Changing an antibody against a bacterial ATPase

The target was an AAA family ATPase from Bacillota, possibly a single domain of it: MGSLRFTQENQNILFIGTSGVGKTHLATAIGIEGCKQGISTQFIRCSDLINKLQTARVQGRSEEVLRRYARFQILIIDEIGYLPIESVGAKLFFQLIERRYERKSTIITTNIPLSKWGNTFSDKMLANAILDRLVHHAKVIRITGRSY

The starting antibody Fv, with heavy (HC) and light (LC) chains each numbered sequentially, was: VH: QVQLTESGPGLVAPSQSLSITCTVSGFSHDVSFDHWVRQPPGKGLEWLVVIRVDGGKYYNSALKSRLSISKDNSKSQVFLKMNSLQTDDTAMYYCARLSNGYYWGQGTTLTVSS VL: DIELTQSPATLSVTPGDSVSLSCRASQSVYSNLHWYQQKSHESPRLLIKYASHSVSGIPSRFSGSGSGTDFTLSINSVETEDFGMYFCQQRFSGRSTFGGGTKLEIK

Co-folded model of the target and the binder:
């Protein structure tokens, strides 16, 4: 991780672990360091991102909002898999991931094993395609620890 | 410089089982989608199975009942097993790592002959 | 399973010609379609990833296009080292598939 080198290669980072083991803290710390270095950085919860994309679609502004979130050098999407994602939201999310692939760095936090992402997205094939794009140029970090 | 090396039995009788090992050397160890692909002589590529970074697995649907995949991250090895071999299972067997680079082994030949 | 149909099966060309190879999917794979070259007695080599993304070390004469169900690999000004087999692969569903291949041969 040292000095945000992953952004130079447009790598993604996936933090996987149970709730309460510090995934969001680590992702936030990276975001703060990005801001200190003048790197365009955005933190957003997954549910809020999906809602923004869906709202933009209804308003006829999908392209505008997709471009905005595609431009951040570091985009931190927190808590993927906490809430189910409807099919329209999943397609919009996939379009965002496609635009960012190998052009920008995306940081994901999740408590859902990657093998079970199909339950999170209403379309299991689309869930597999999202995961495929995210991890094909990524570091996957499993955070283990006791929540109790 | 990631390198993949397949090792297997070479020649097996019909109805027996195949076990092939893929050994991965080099820097690739945190993100891996490890695939097995075979190619019968003079024919195209047939995808068999993938094991994902967290152990998730998907199988070729026509062969699922005969295939299993596992891995040992401490040894950087991926294992393919295939039961009830028949002569049309004769092929070159490749392992491939299709994440953080796109690496293929050189393949190992399996001949199934009575 | 998602079937990939490659056409033509064989393409006979003279070096310097420009060619297009087709891959058609039985259902949408969005852009999760990849192109490989395979020469005799060699492992496949990735040429194009995710329909149109370039791969480091691959000559710029190779390019890819398409999305959904229809995909094209283009080779501008074929060189003698380009003759061989070409395969498409989808990884959109959890279960991957390959096309049947196109043989590029000297006329």
């Amino acid at each position: 991780m040292g000095s945000l080198r992953f952004t130079q290669e447009n790598q993604n980072i996936l933090f996987i672990g149970t709730s309460g083991v510090g995934k969001t803290h680590l992702a936030t710390a990276i975001g703060i360091e990005g801001c200190k270095q003048g790197i365009s950085t955005q933190f957003i919860r997954c549910s809020d991102l999906i809602n923004k994309l869906q709202t933009a679609r209804v308003q006829g502004r999908s392209e505008e909002v997709l471009r905005r979130y595609a431009r951040f050098q570091i985009l931190i999407i927190d808590e993927i898999g906490y809430l189910p994602i409807e099919s329209v939201g999943a397609k919009l999310f996939f379009q965002l991931i496609e635009r960012r692939y190998e052009r920008k760095s995306t940081i994901i936090t999740t408590n859902i094993p990657l093998s079970k992402w199909g339950n999170t997205f209403s379309d299991k094939m689309l869930a597999n395609a999202i995961l495929d794009r995210l991890v094909h140029h990524a570091k996957v970090i499993r955070i283990t620890g006791r929540s109790y | 410089q990631v390198q993949l090396t397949e090792s297997g039995p070479g020649l097996v009788a019909p109805s027996q089982s195949l076990s092939i090992t893929c050994t991965v050397s080099g820097f690739s160890h945190d993100v891996s989608f490890d695939h097995w692909v075979r190619q019968p002589p003079g024919k195209g590529l047939e995808w068999l199975v993938v094991i994902r970074v967290d152990g998730g697995k998907y199988y070729n649907s026509a062969l699922k009942s005969r295939l299993s995949i596992s891995k040992d991250n401490s040894k950087s090895q991926v294992f393919l097993k295939m039961n009830s071999l028949q002569t049309d299972d004769t092929a070159m067997y490749y392992c491939a790592r299709l994440s953080n680079g796109y690496y293929w082994g050189q393949g190992t030949t399996l001949t199934v002959s009575s | 399973d998602i079937e990939l149909t490659q056409s033509p099966a064989t393409l006979s060309v003279t070096p310097g010609d420009s060619v297009s190879l087709s891959c058609r999917a039985s259902q949408s794979v969005y852009s999760n379609l990849h192109w490989y070259q395979q020469k005799s007695h060699e492992s496949p080599r990735l040429l194009i990833k995710y329909a149109s993304h370039s791969v480091s070390g691959i000559p710029s004469r190779f390019s890819g296009s398409g999305s959904g169900t229809d995909f094209t690999l283009s080779i501008n000004s074929v060189e003698t080292e380009d003759f061989g087999m070409y395969f498409c692969q989808q990884r959109f569903s959890g279960r991957s598939t390959f096309g049947g291949g196109t043989k590029l041969e000297i006329k």

All structures and outcomes here were computed, and none was tested experimentally.

The first design changed HC Phe33 to Ile, HC Ser99 to Asp, LC Tyr50 to Arg and LC Phe92 to Ser, and its predicted affinity was far lower. No reliable complex emerged. The three aromatic rings had rested against the target's Val135, Tyr101 and Leu126, among others, so losing them was plausibly costly, though no single change could be blamed. The starting antibody remained the working design.

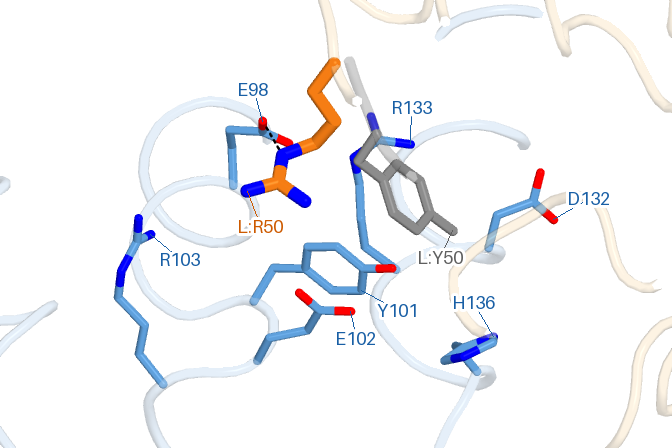
LC Tyr50 to Arg near the target's Tyr101, Asp132 and Arg133, with the old side chain gray, the new one orange and target residues blue. Here and below, any dashes link polar atoms that lie close in one sampled model; the discussion ignores those that don't recur across predictions.

The model estimated that HC Asp54 to Leu, in CDR-H2, greatly diminished binding. Asp54 had hydrogen-bonded to the backbone of the target's Leu114 and Ser115. Leucine's side chain cannot do that, which may explain why the variant found no convincing fit.

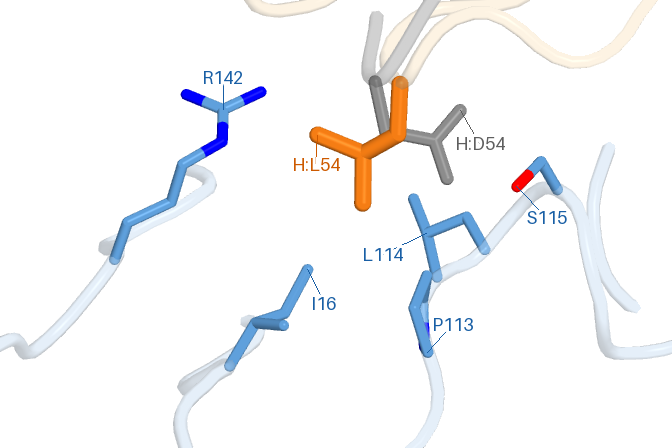
HC Asp54 to Leu near the target's Leu114, Ser115 and Arg142.

LC Lys49 to Pro with LC Phe92 to Ile appeared, in the prediction, to compromise binding severely. Framework Lys49 had formed a salt bridge with the target's Glu102, while Phe92 in CDR-L3 had covered its Met125, Leu126 and Ala129. Either loss, or backbone strain from proline, could have left the complex so uncertain.

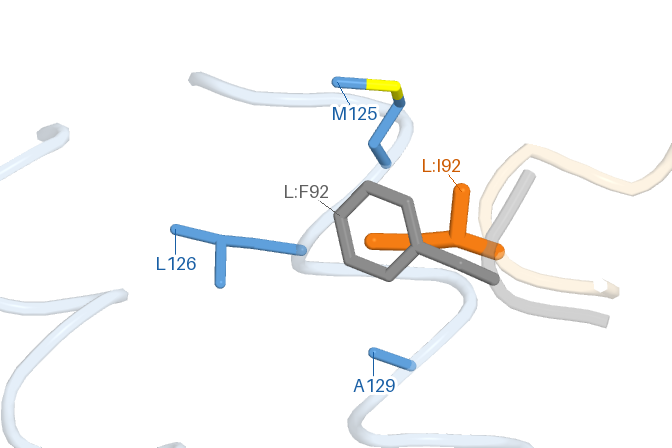
LC Phe92 to Ile beside the target's Met125, Leu126 and Ala129.

For LC Ser93 to Asn, modelled binding was much weaker than the working design's. Serine had sat against the target's Met125. The larger amide may have crowded that spot, but there was no dependable pose to check.

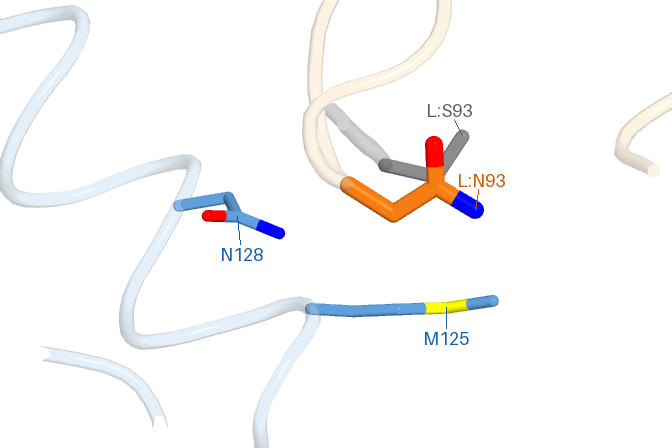
LC Ser93 to Asn near the target's Met125 and Asn128, with the variant overlaid on the earlier pose.

With HC Asn100 to Glu in CDR-H3, the target was predicted to find an essentially unchanged partner. The backbone-to-backbone hydrogen bond with the target's His136 survived, and a bond to its Ala138 gave way to one with His137. The trade seemed even and was not kept.

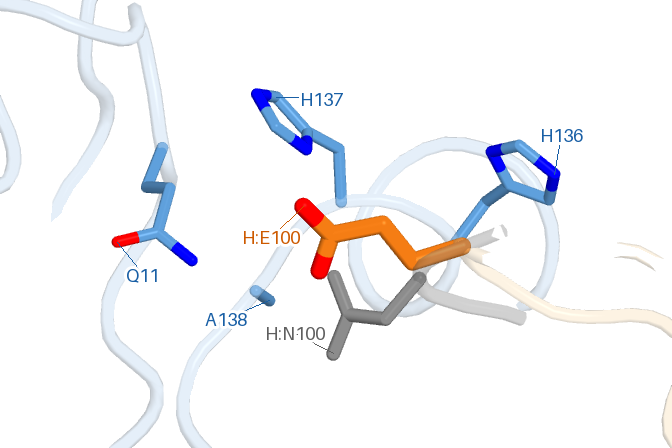
HC Asn100 to Glu near the target's His136, His137 and Ala138.

Once HC Tyr102 was changed to Ile, expected affinity was higher. Tyrosine had leaned on the target's His136, which isoleucine only grazed. However, HC Leu98 now reached the target's Asp132 and His136, and HC Val53 its Leu114, although HC Val31 and Asn100 gave up contacts. Removing the ring may have let the heavy chain settle differently. This became the working design.

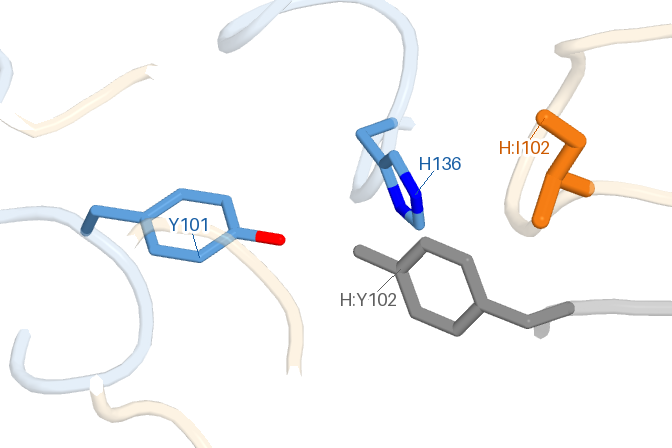
HC Tyr102 to Ile beside the target's Tyr101 and His136.

The model estimated that LC Arg91 to Lys, in CDR-L3, diminished binding. Arginine had made a salt bridge with the target's Asp132 and a backbone hydrogen bond to its Asn128. Lysine held no lasting contact, suggesting that positive charge alone could not replace arginine's reach and broad bonding group.

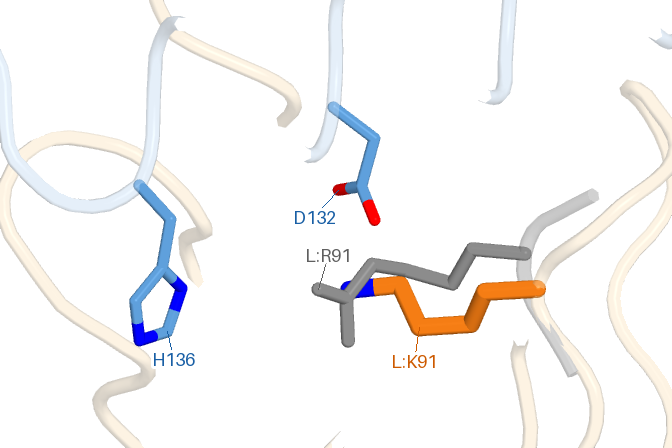
LC Arg91 to Lys near the target's Asp132 and His136.

LC Arg91 to Phe appeared to compromise predicted binding severely, leaving no credible complex. The salt bridge was no longer possible, and a rigid ring probably fitted poorly beside the target's charged Asp132. Arginine stayed.

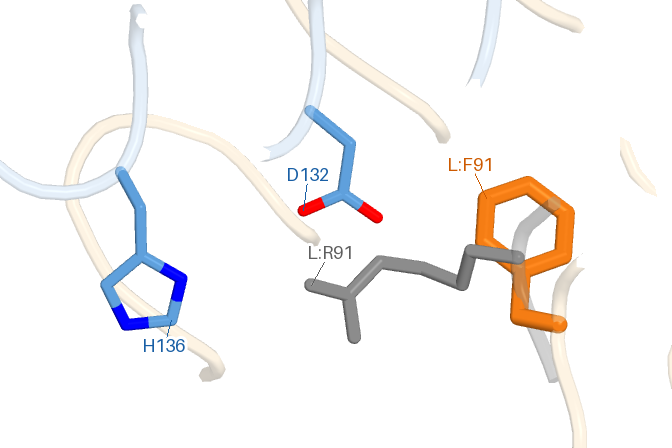
LC Arg91 to Phe near the target's Asp132 and His136.

For HC His29 to Ser with HC Gly56 to Asp, computed binding was stronger than the working design's. Neither position had touched the target consistently. Now Ser29 brushed the target's Val140, Asp56 lay against its Ser115, and HC Asp54 gained a salt bridge with its Arg142. A better-seated CDR-H2 was a plausible cause, though the changes were not separated. Both were carried forward.

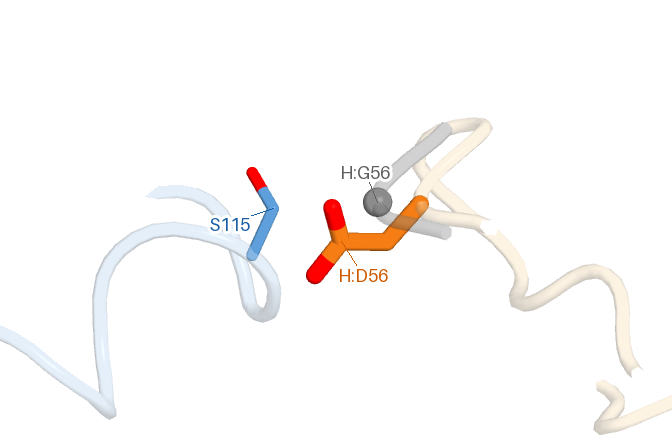
HC Gly56 to Asp beside the target's Ser115.

With HC Arg52 to Gln, the target was expected to find an equally good partner. Arginine had only skimmed the target's Asn128 and Leu131, whereas glutamine hydrogen-bonded to Asn128. Lost contacts elsewhere, including two with the target's His136, may have offset that gain, and arginine was retained.

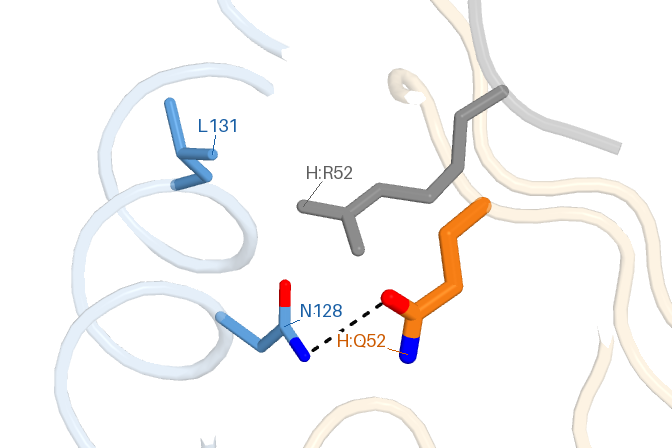
HC Arg52 to Gln near the target's Asn128 and Leu131.

Once HC Asn100 was changed to Thr, predicted affinity was far lower. In the working design, asparagine had bonded to the target's Gln11 and Val135 backbone. Threonine paired with the His136 backbone instead, displacing HC Gly101's bond there. Since glutamate had been tolerated earlier, threonine's branching close to the backbone may have disturbed the loop.

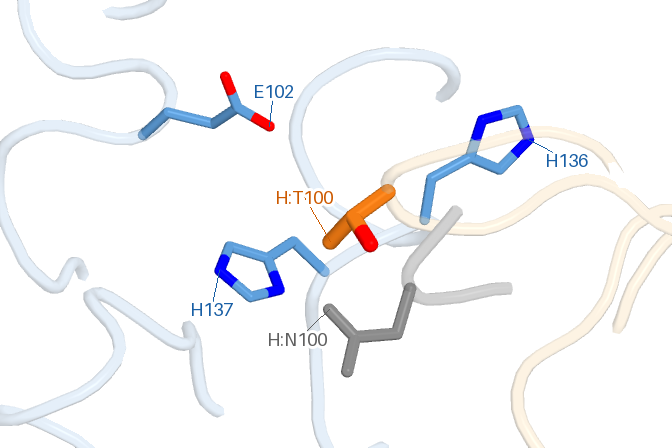
HC Asn100 to Thr near the target's His136 and His137, with the old binder overlaid on the new pose.

The next design changed HC Asp56 to Ile, HC Ile102 to His, LC Asn32 to Ile and LC Tyr50 to Phe, which the model estimated greatly diminished binding. No trustworthy pose remained. The LC changes removed groups that had hydrogen-bonded to the target's Arg133 and Asp132, a likely cost that could not be separated from the HC changes.

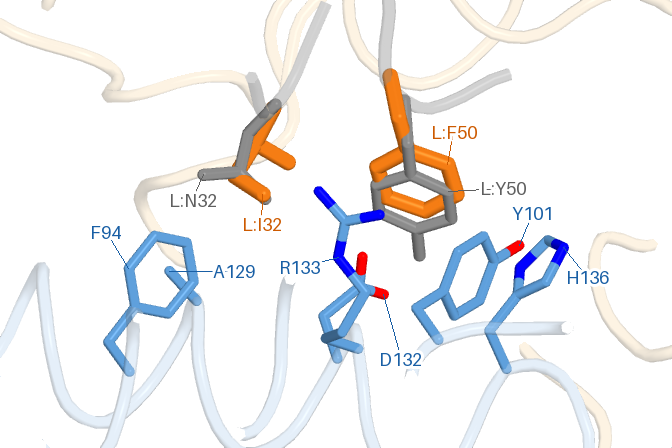
LC Tyr50 to Phe and LC Asn32 to Ile around the target's Tyr101, Asp132 and Arg133.

HC Asn100 to Gly with LC His53 to Arg appeared, in the calculation, to compromise binding. Arg53 in CDR-L2 kept histidine's contact with the target's Tyr101 and added hydrogen bonds to the Glu98 and Tyr101 backbone, but approached the target's like-charged Arg103. Gly100 exchanged asparagine's bonds for one to the target's His136 backbone, and HC Ile102 lost its hold on that residue. The pair was set aside.

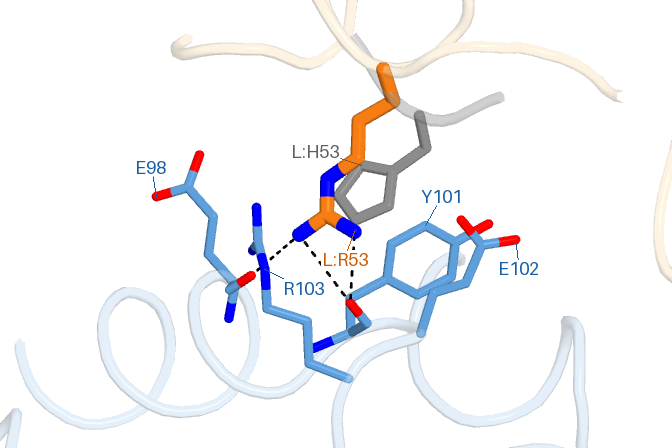
LC His53 to Arg among the target's Glu98, Tyr101, Glu102 and Arg103.

For HC Asn100 to Gly, HC Ile102 to Thr, LC Val29 to Ile and LC His53 to Arg, modelled binding was stronger than the working design's. Arg53 behaved as before, but Gly100 now bonded through its backbone to the target's Asp132, and HC Arg52 bonded to its Asn128. Only Thr102 and Ile29 distinguished this design from the previous one, yet neither made steady target contact. One or both presumably acted indirectly, perhaps through loop shape. All four changes were carried forward.

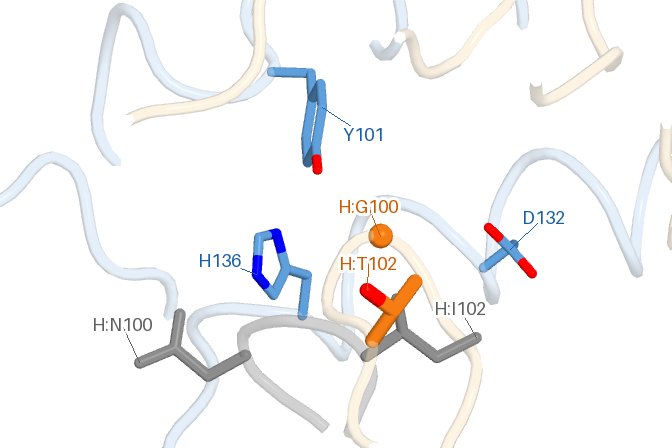
HC Asn100 to Gly and HC Ile102 to Thr near the target's Asp132 and His136, with the old binder overlaid on the new pose.

With LC Ser31 to Gly and LC Asn32 to Asp in CDR-L1, the target was predicted to find a much looser partner. Both residues lost their hydrogen bonds to the target's Arg133, and position 31 also lost its bond to Glu98. The new aspartate sat near the target's Asp132, where repulsion may have helped break HC Gly100's bonds.

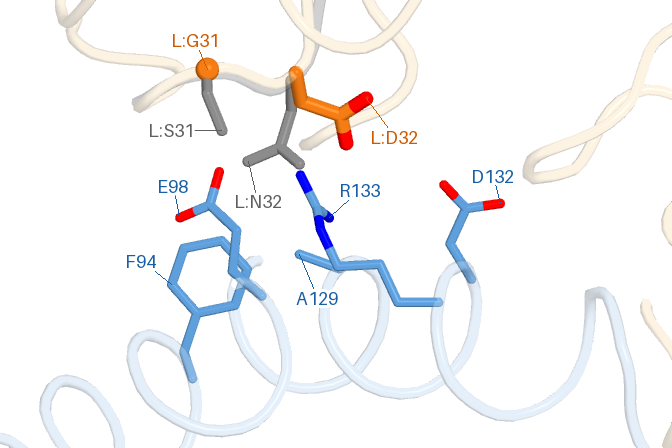
LC Asn32 to Asp and LC Ser31 to Gly near the target's Glu98, Asp132 and Arg133.

Once HC Asp30 was changed to Ile and HC Val53 to Phe, expected affinity was lower. Ile30 gained packing against the target's Val140, and Phe53 still met its Leu114, but HC Asp54 lost its bond to the Leu114 backbone and two LC hydrogen bonds disappeared. The added bulk may have nudged the antibody out of position.

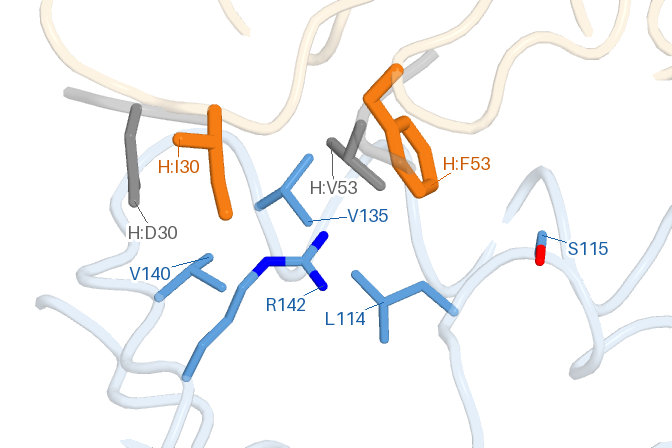
HC Val53 to Phe and HC Asp30 to Ile near the target's Leu114, Val140 and Arg142.

The model estimated that HC Asp56 to Asn, HC Ser99 to Asp, LC Ser31 to Gly and LC Arg91 to Ile together left binding about the same. The salt bridge to the target's Asp132 vanished, Asp99 approached that like charge, and several hydrogen bonds were lost. New contacts from HC Phe33 to Asp132 and HC Arg52 to the target's Asn128 hardly explained the even result. Still, Arg91 proved replaceable in this combination, and the tolerance of Gly31 cast suspicion on LC Asp32 in the earlier pair. These changes were not kept.

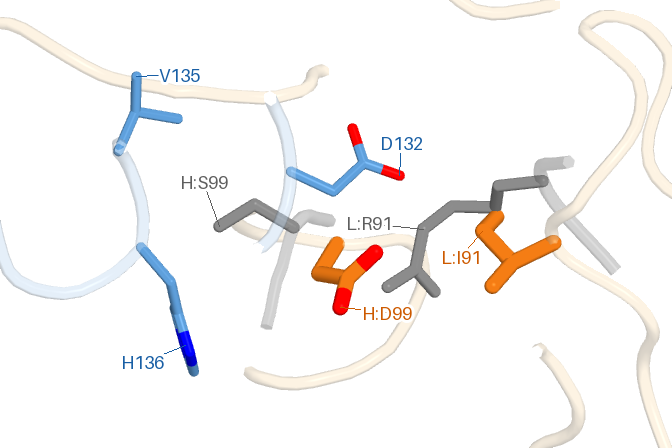
HC Ser99 to Asp and LC Arg91 to Ile near the target's Asp132, Val135 and His136.

The best design overall carried HC Ser29, Asp56, Gly100 and Thr102 with LC Ile29 and Arg53. It had a confidently modelled interface and was predicted to bind far better than the starting antibody: VH: QVQLTESGPGLVAPSQSLSITCTVSGFSSDVSFDHWVRQPPGKGLEWLVVIRVDGDKYYNSALKSRLSISKDNSKSQVFLKMNSLQTDDTAMYYCARLSGGTYWGQGTTLTVSS VL: DIELTQSPATLSVTPGDSVSLSCRASQSIYSNLHWYQQKSHESPRLLIKYASRSVSGIPSRFSGSGSGTDFTLSINSVETEDFGMYFCQQRFSGRSTFGGGTKLEIK

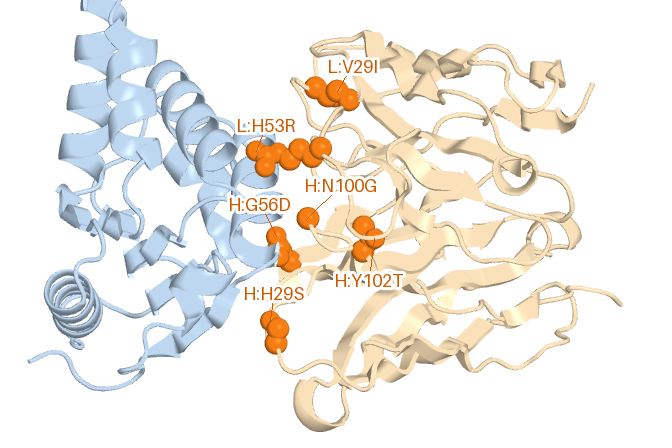
The final complex, with the target pale blue, the binder pale orange and side chains that differ from the start as orange spheres.

The predictions favored polar partners for the target's helical Asp132 and Arg133: a hydroxyl-bearing ring at LC Tyr50, a neutral amide at LC Asn32 and, in most settings, arginine at LC 91. They also favored an acidic HC Asp54 for the target's Leu114–Ser115 backbone and Arg142, and a small LC Ser93 beside its Met125. Aromatic LC Phe92 and HC Phe33 covered hydrophobic patches, while LC Lys49 paired with the target's Glu102, though these were only changed in combinations. In CDR-H3, the models preferred a smaller residue than tyrosine at HC 102, and glycine at HC 100 only with accompanying changes. They argued against leucine at HC 54, threonine at HC 100, asparagine at LC 93 and lysine or phenylalanine at LC 91, and less certainly against an acid at LC 32 or extra bulk at HC 53.